Target, a DUF2164 domain-containing protein from Bacillota: MIPIKLPKQERDQILHRIITHHYEQTGDEMGEIAAENLLDFMLKEIGPYFYNQAVSDSLETLEQKYYSMEEDLQALKRPLLTNRR

Starting binder, a 69-residue minibinder: SSDEEISEEELKEFAKKLAELAKKHGLKPTPEELKGFAEAAARAAKSSGLSLDTFADFVDIFMEYMAAS

Predicted structure:
Amino acid sequence: MIPIKLPKQERDQILHRIITHHYEQTGDEMGEIAAENLLDFMLKEIGPYFYNQAVSDSLETLEQKYYSMEEDLQALKRPLLTNRR
Amino acid sequence: SSDEEISEEELKEFAKKLAELAKKHGLKPTPEELKGFAEAAARAAKSSGLSLDTFADFVDIFMEYMAAS
Repeated sequence: MIPIKLPKQERDQILHRIITHHYEQTGDEMGEIAAENLLDFMLKEIGPYFYNQAVSDSLETLEQKYYSMEEDLQALKRPLLTNRR
Repeated sequence: SSDEEISEEELKEFAKKLAELAKKHGLKPTPEELKGFAEAAARAAKSSGLSLDTFADFVDIFMEYMAAS
């Protein structure tokens, strides 16, 4: 449902690094379309792993804060008459 | 530097390199997810005329950027 998108500036930075790296390794200039196809493959195939990891990390943080709030609410309970002193 | 068909051994080494890259960049894919990605990436590398080592370098670049985000 939610596609992973990169802002244009970040997209251009990655494309530049891909093209530059290819030229450094091979002496050949990779075409812009070829570089875009590689980036799109990685966004499609690897991007969801980074997205899901971020969601999982957020859920873990949420769970920890939920338990903290639950403890605070439990601490508001008043002692029962049988627990006097 | 074999023919175009990627051997099972080359694919295993490629998947192992991808596992190291994933760990380096904070990802924890399952072995099955790594195998699936390695197979898809090997096909993409072959269709693009890229060696597996060159493709892994691009994966590293991409993961570095994504992890910094």

The site is largely helical. The binder's helix 3 lies against target I14, R17, I18 and H21 and a hydrophobic stretch including L38, M42, I46 and F50. Its helix 2 covers target F41, and the loop before that helix meets target Y49. Every structure and binding effect described here is predicted by computation, not measured.

## Variant 1

What does S48M, in the binder's helix 2, do to the starting design?

Result: Predicted binding is unchanged. Serine only grazes target L38, while methionine rests against N37 and L38, and binder F62 picks up target G47. The added contact brings no evident benefit, and the starting design remains the running best.

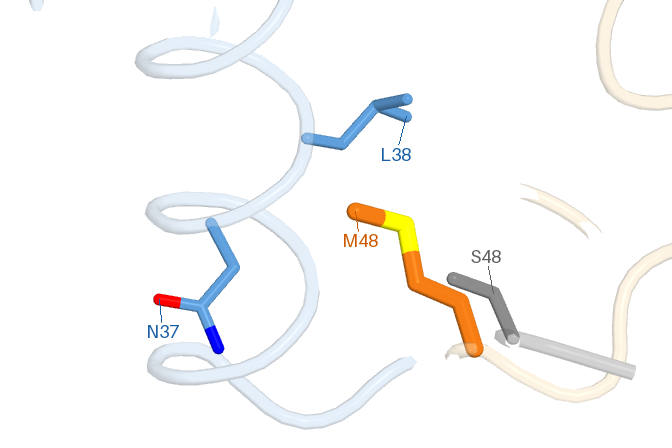
S48M beside target N37 and L38, with the old side chain gray, the new one orange and target residues blue. Each close-up shows one of several predicted models, with close polar atoms joined by dashes; only those that persist from model to model count as bonds in the text.

## Variant 2

How does T54L, in the binder's helix 3, fare?

Result: Computed binding goes up by a large margin. Threonine has no lasting contact with the target, whereas leucine lies against target Q25. The longer, nonpolar side chain may bury the carbon portion of that glutamine, and leucine also suits a helix better than threonine does. This variant becomes the running best.

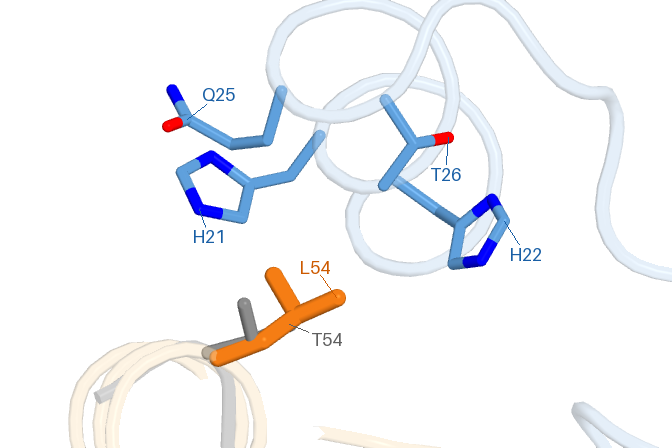
T54L with target H21, H22, Q25 and T26.

## Variant 3

What follows from F58V, also in the binder's helix 3?

Result: Predicted binding is reduced. Phenylalanine spans target I18, H21, H22, M30, L38 and M42, but valine reaches only I18 and M42. Binder L50 gains target L38, and binder F55 and V59 gain M42, yet these apparently cannot make up for an underfilled pocket. F58 stays.

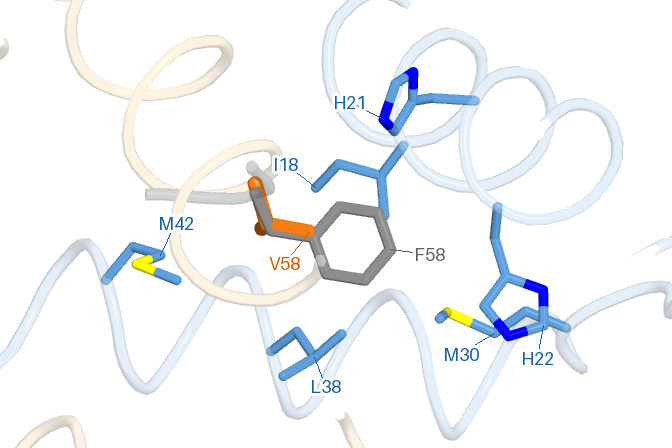
F58V amid target I18, H21, H22, M30, L38 and M42.

## Variant 4

What is the effect of F62W, further along the binder's helix 3?

Result: The predicted effect is strongly negative. Phenylalanine nestles among target L39, M42, L43 and I46. Tryptophan loses L39 and extends to G47 and F50, while binder M63 loses target I46. The larger ring probably cannot sit in the same hollow and disturbs the packing next to it. F62 is kept.

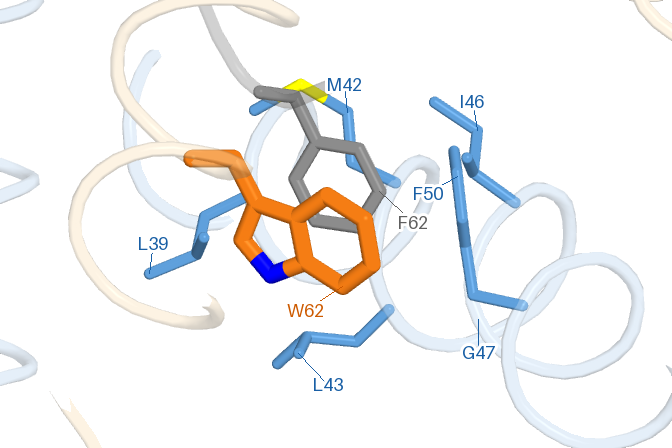
F62W with target L39, M42, L43, I46, G47 and F50.

## Variant 5

Does P29M, in the loop before the binder's helix 2, change anything?

Result: Predicted binding is improved. Both residues lean on target Y49, but the backbone of binder G26 and K28 now hydrogen-bonds to target Q53, while binder V59 loses target I46. Proline restricts the backbone, so removing it may let the loop settle better against the target. This is the new running best.

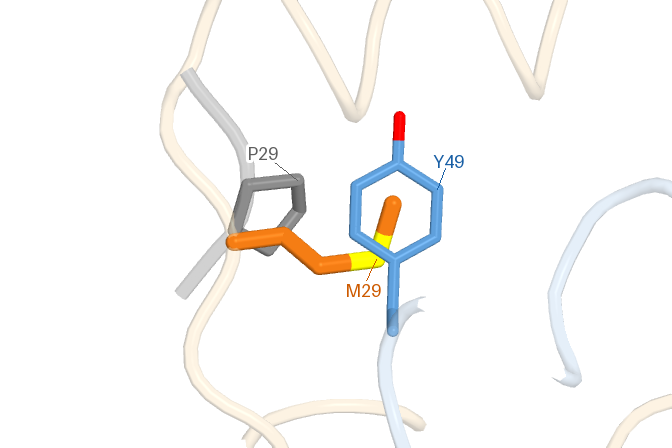
P29M next to target Y49.

## Variant 6

What happens with F58Y in the binder's helix 3?

Result: Computed binding holds level. Tyrosine keeps the ring's contacts with target I18, H21, H22, M30 and L38 and adds a hydrogen bond to H22, while binder I61 gains target I18. The new bond may only repay the cost of taking the hydroxyl out of water. The running best keeps F58.

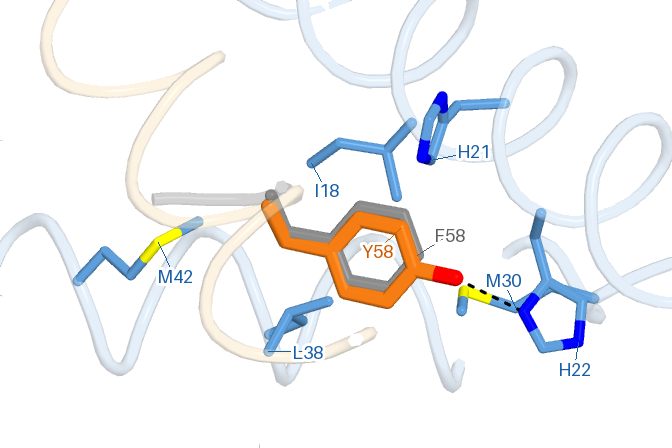
F58Y among target I18, H21, H22, M30, L38 and M42.

## Variant 7

How does F58E fare at the same binder position?

Result: Computed binding goes down. Glutamate retains target I18 and L38 but gives up H21, H22 and M30, despite new contacts from binder L54 to target T26 and binder I61 to target I18. A charge is probably costly in this largely nonpolar pocket, and like valine, glutamate lacks a ring to fill it. The substitution is dropped.

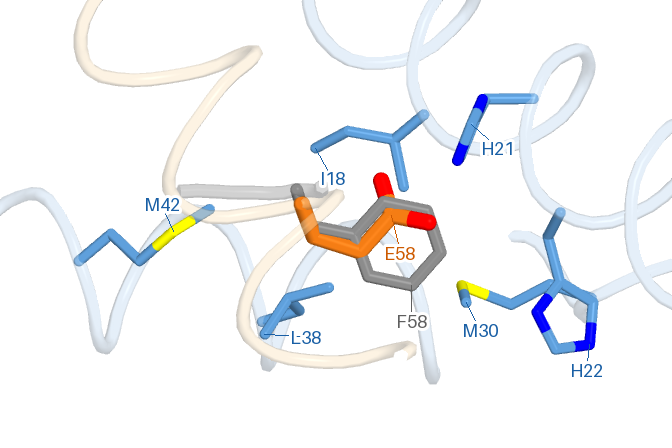
F58E with target I18, H21, H22, M30, L38 and M42.

## Variant 8

What does A40M do in the binder's helix 2?

Result: The predicted effect is neutral. Alanine touches target F41, and methionine lies against E45 instead. This looks like an even trade of neighbors, and the running best keeps A40.

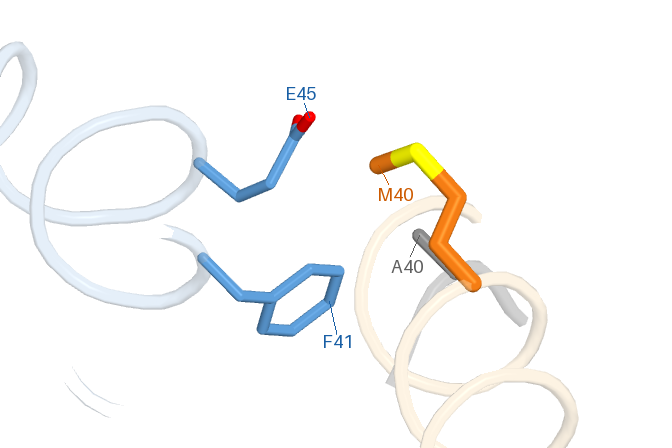
A40M near target F41 and E45.

## Variant 9

What comes of E64S in the binder's helix 3?

Result: Predicted binding is unchanged. Glutamate forms a salt bridge with target R17 in the running best, and serine makes no persistent contact. Charge pairs open to water often contribute little, which may be the case here. E64 remains.

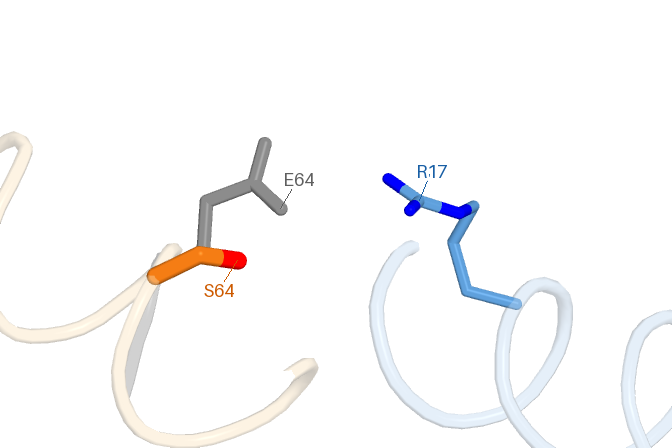
E64S beside target R17.

## Variant 10

How does F37L+A44R+S48M, all in the binder's helix 2, compare with the running best?

Result: The predicted effect is positive. Binder L37 keeps target E45 and I46 but gives up F41. Binder R44 still touches F41, as alanine does, and adds a hydrogen bond to the backbone of target N37. Binder M48 reaches target A34 and L38, where serine has no firm contact. In helix 3, F58 gains target M42, and V59 takes over target I46 from M63.

Helix 2 may be better seated overall, but no single substitution can be credited, and S48M alone is neutral in variant 1. All three are carried into the new running best.

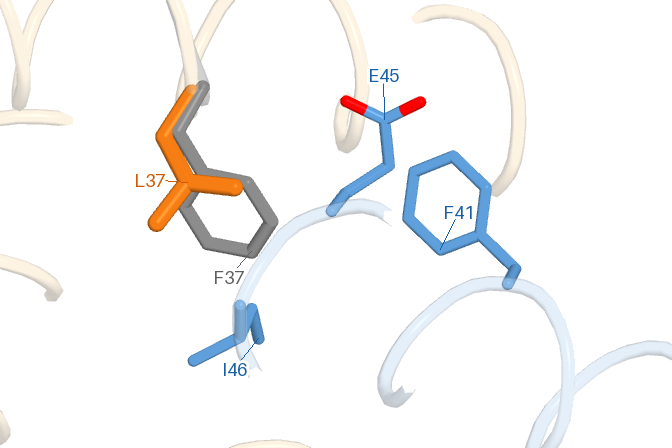
F37L with target F41, E45 and I46.

## Variant 11

What is the outcome of E13D+G36R+F58Y, spread over the binder's three helices?

Result: Computed binding stays about where it is. Binder positions 13 and 36 make no regular contact with the target before or after. Y58 again keeps the ring's packing and hydrogen-bonds to target H22, while binder L50 loses target M30. The outcome agrees with F58Y alone, and none of the three is adopted.

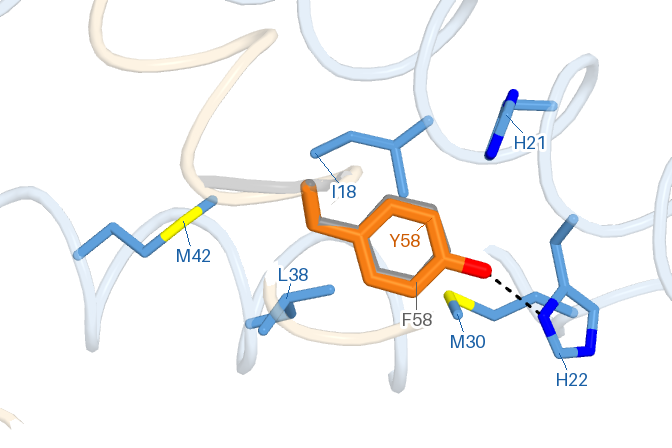
F58Y surrounded by target I18, H21, H22, M30, L38 and M42.

## Variant 12

What does L37Y+A40N+A41V do in the binder's helix 2?

Result: Predicted binding is reduced. Binder Y37 keeps target E45 but loses I46. Binder N40 only brushes target F41 and E45, where alanine sits against F41, and binder V41 maintains its contact with F41. Binder R44 loses its bond to target N37 and M48 loses target A34, though F62 gains target G47. The larger side chains may together displace helix 2, but their shares cannot be separated here. The running best stands.

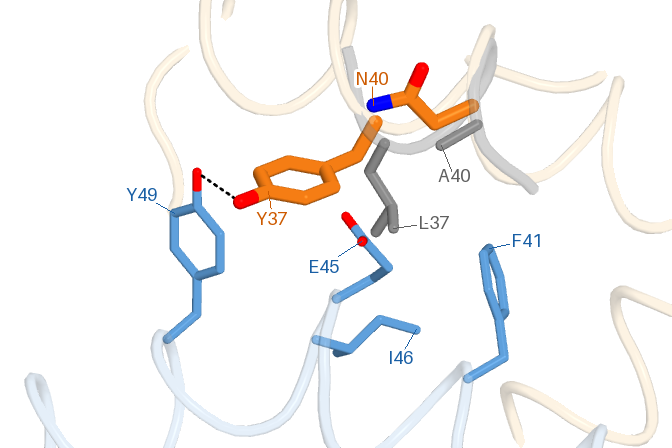
L37Y and A40N with target F41, E45, I46 and Y49.

## Variant 13

How does R44Q+F58Y+Y65V, in the binder's helices 2 and 3, fare?

Result: The predicted effect is neutral. Binder Q44 stays on target F41 without arginine's bond to the N37 backbone, and Y58 adds its bond to target H22. Binder V65 touches target E10 and I14, where tyrosine covers Q13, I14 and R17. Neither the arginine bond nor the ring at 65 seems essential, although gains and losses could cancel. The set is not kept.

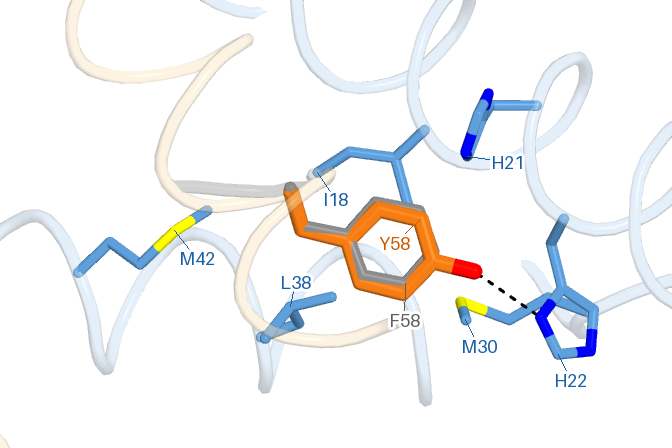
F58Y against target I18, H21, H22, M30, L38 and M42.

## Variant 14

What follows from F55M in the binder's helix 3?

Result: Predicted binding is unchanged. Phenylalanine meets target L38 and F41, and methionine only L38. Binder L37 also loses target E45, and binder L50 loses target M30. A flexible nonpolar side chain on L38 appears to be enough, but the running best retains F55.

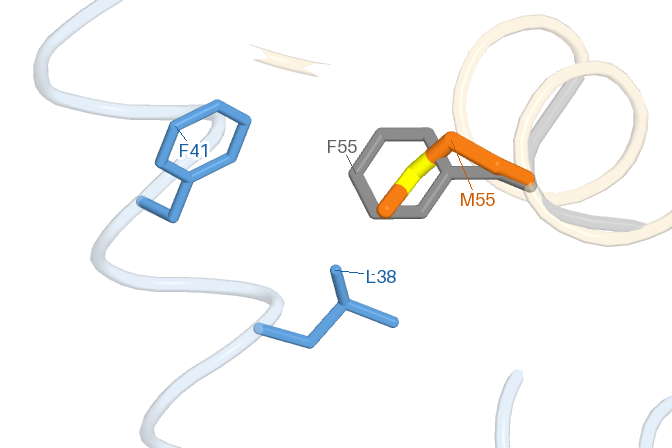
F55M beside target L38 and F41.

## Variant 15

What is the effect of M29E in the binder's loop before helix 2?

Result: Computed binding holds steady. Glutamate lies on target Y49 just as methionine does. Binder K28 loses its hydrogen bond and packing with target Q53, and E33 loses Y49, while binder H25, L34 and F62 gain target F50, Y49 and G47, respectively. The benefit of P29M may therefore owe more to removing proline than to methionine itself or the K28 bond. M29 stays.

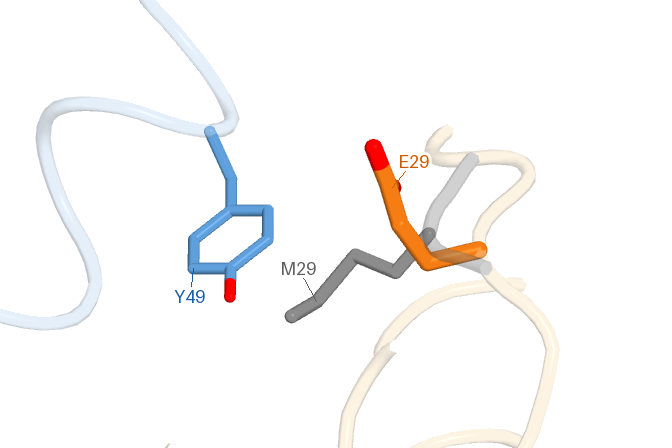
M29E next to target Y49.

## Variant 16

How does L37Y fare on its own in the binder's helix 2?

Result: The predicted effect is negative. Tyrosine keeps leucine's contacts with target E45 and I46 and adds F41. Binder L27, M29 and M63 gain target I46, but V59 loses it and F58 loses target M42. The bulky ring may unsettle the neighboring packing, though the contacts give no clear explanation. This substitution could account for some or all of the decline in variant 12. L37 is retained.

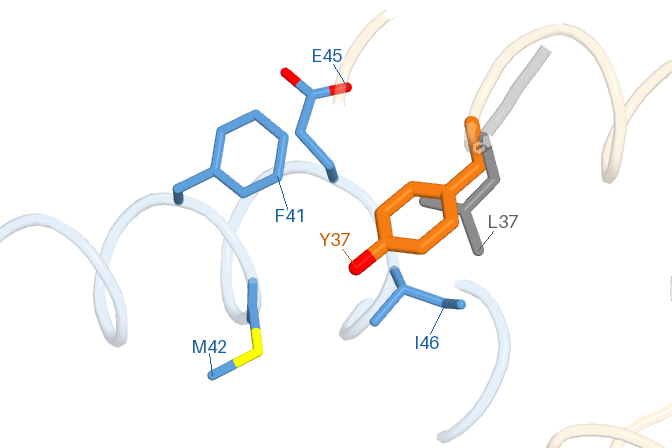
L37Y with target F41, M42, E45 and I46.

## Variant 17

What does E33Q+Y65V+M66I, in the binder's helices 2 and 3, do?

Result: Predicted binding is essentially unchanged. Binder Q33 rests on target Y49 as glutamate does. Binder V65 again trades target Q13 and R17 for E10 while keeping I14, and I66 adds target L6 to methionine's contact with F50. Binder L37 loses target E45, and F58 loses target M42. These outlying positions seem tolerant, at least in combination, and the running best stays as it is.

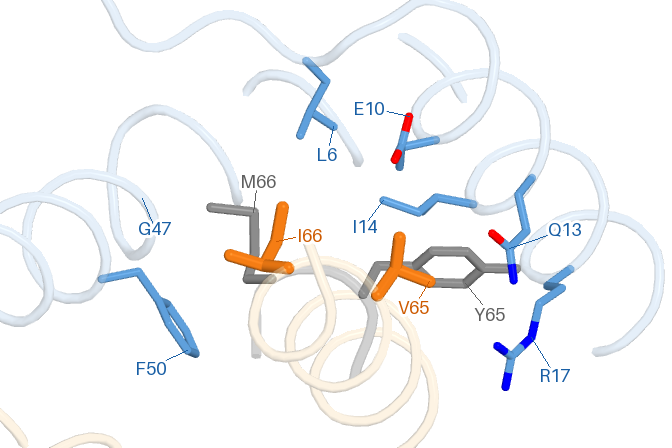
Y65V and M66I with target L6, E10, Q13, I14, R17, G47 and F50.

## What the target wants

The overall best is variant 10, which carries P29M+F37L+A44R+S48M+T54L. Its predicted binding is greatly improved over the starting design, and its interface is modelled with confidence.

Final binder: SSDEEISEEELKEFAKKLAELAKKHGLKMTPEELKGLAEAAARRAKSMGLSLDLFADFVDIFMEYMAAS

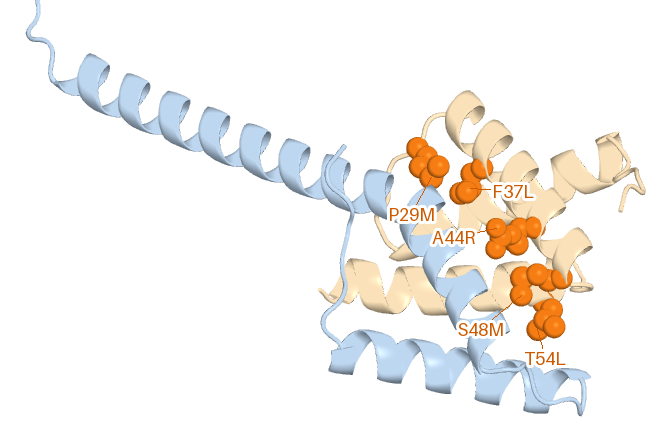
The whole final complex, with the target pale blue, the binder pale orange and side chains that differ from the start as orange spheres.

The predictions favor an interface anchored by the binder's helix 3. Position 58 wants an aromatic ring, phenylalanine or tyrosine, in the pocket lined by target I18, H21, H22, M30 and L38. Position 62 suits phenylalanine, among target L39, M42, L43 and I46. Leucine at 54, against target Q25, gives the largest predicted gain from a single substitution, and 55 accepts either phenylalanine or methionine on target L38.

In the binder's helix 2, the predictions favor L37, R44 and M48 as a set, lying along the target from A34 to I46. In the preceding loop, they prefer methionine to proline at 29, beside target Y49, and glutamate serves about as well as methionine.

The substitutions to avoid, on these predictions, are valine or glutamate at binder position 58, tyrosine at 37 and especially tryptophan at 62. The hydrogen bond to target H22 and the salt bridge to target R17 make little computed difference, so a close fit in the hydrophobic pockets appears to matter more than these polar contacts.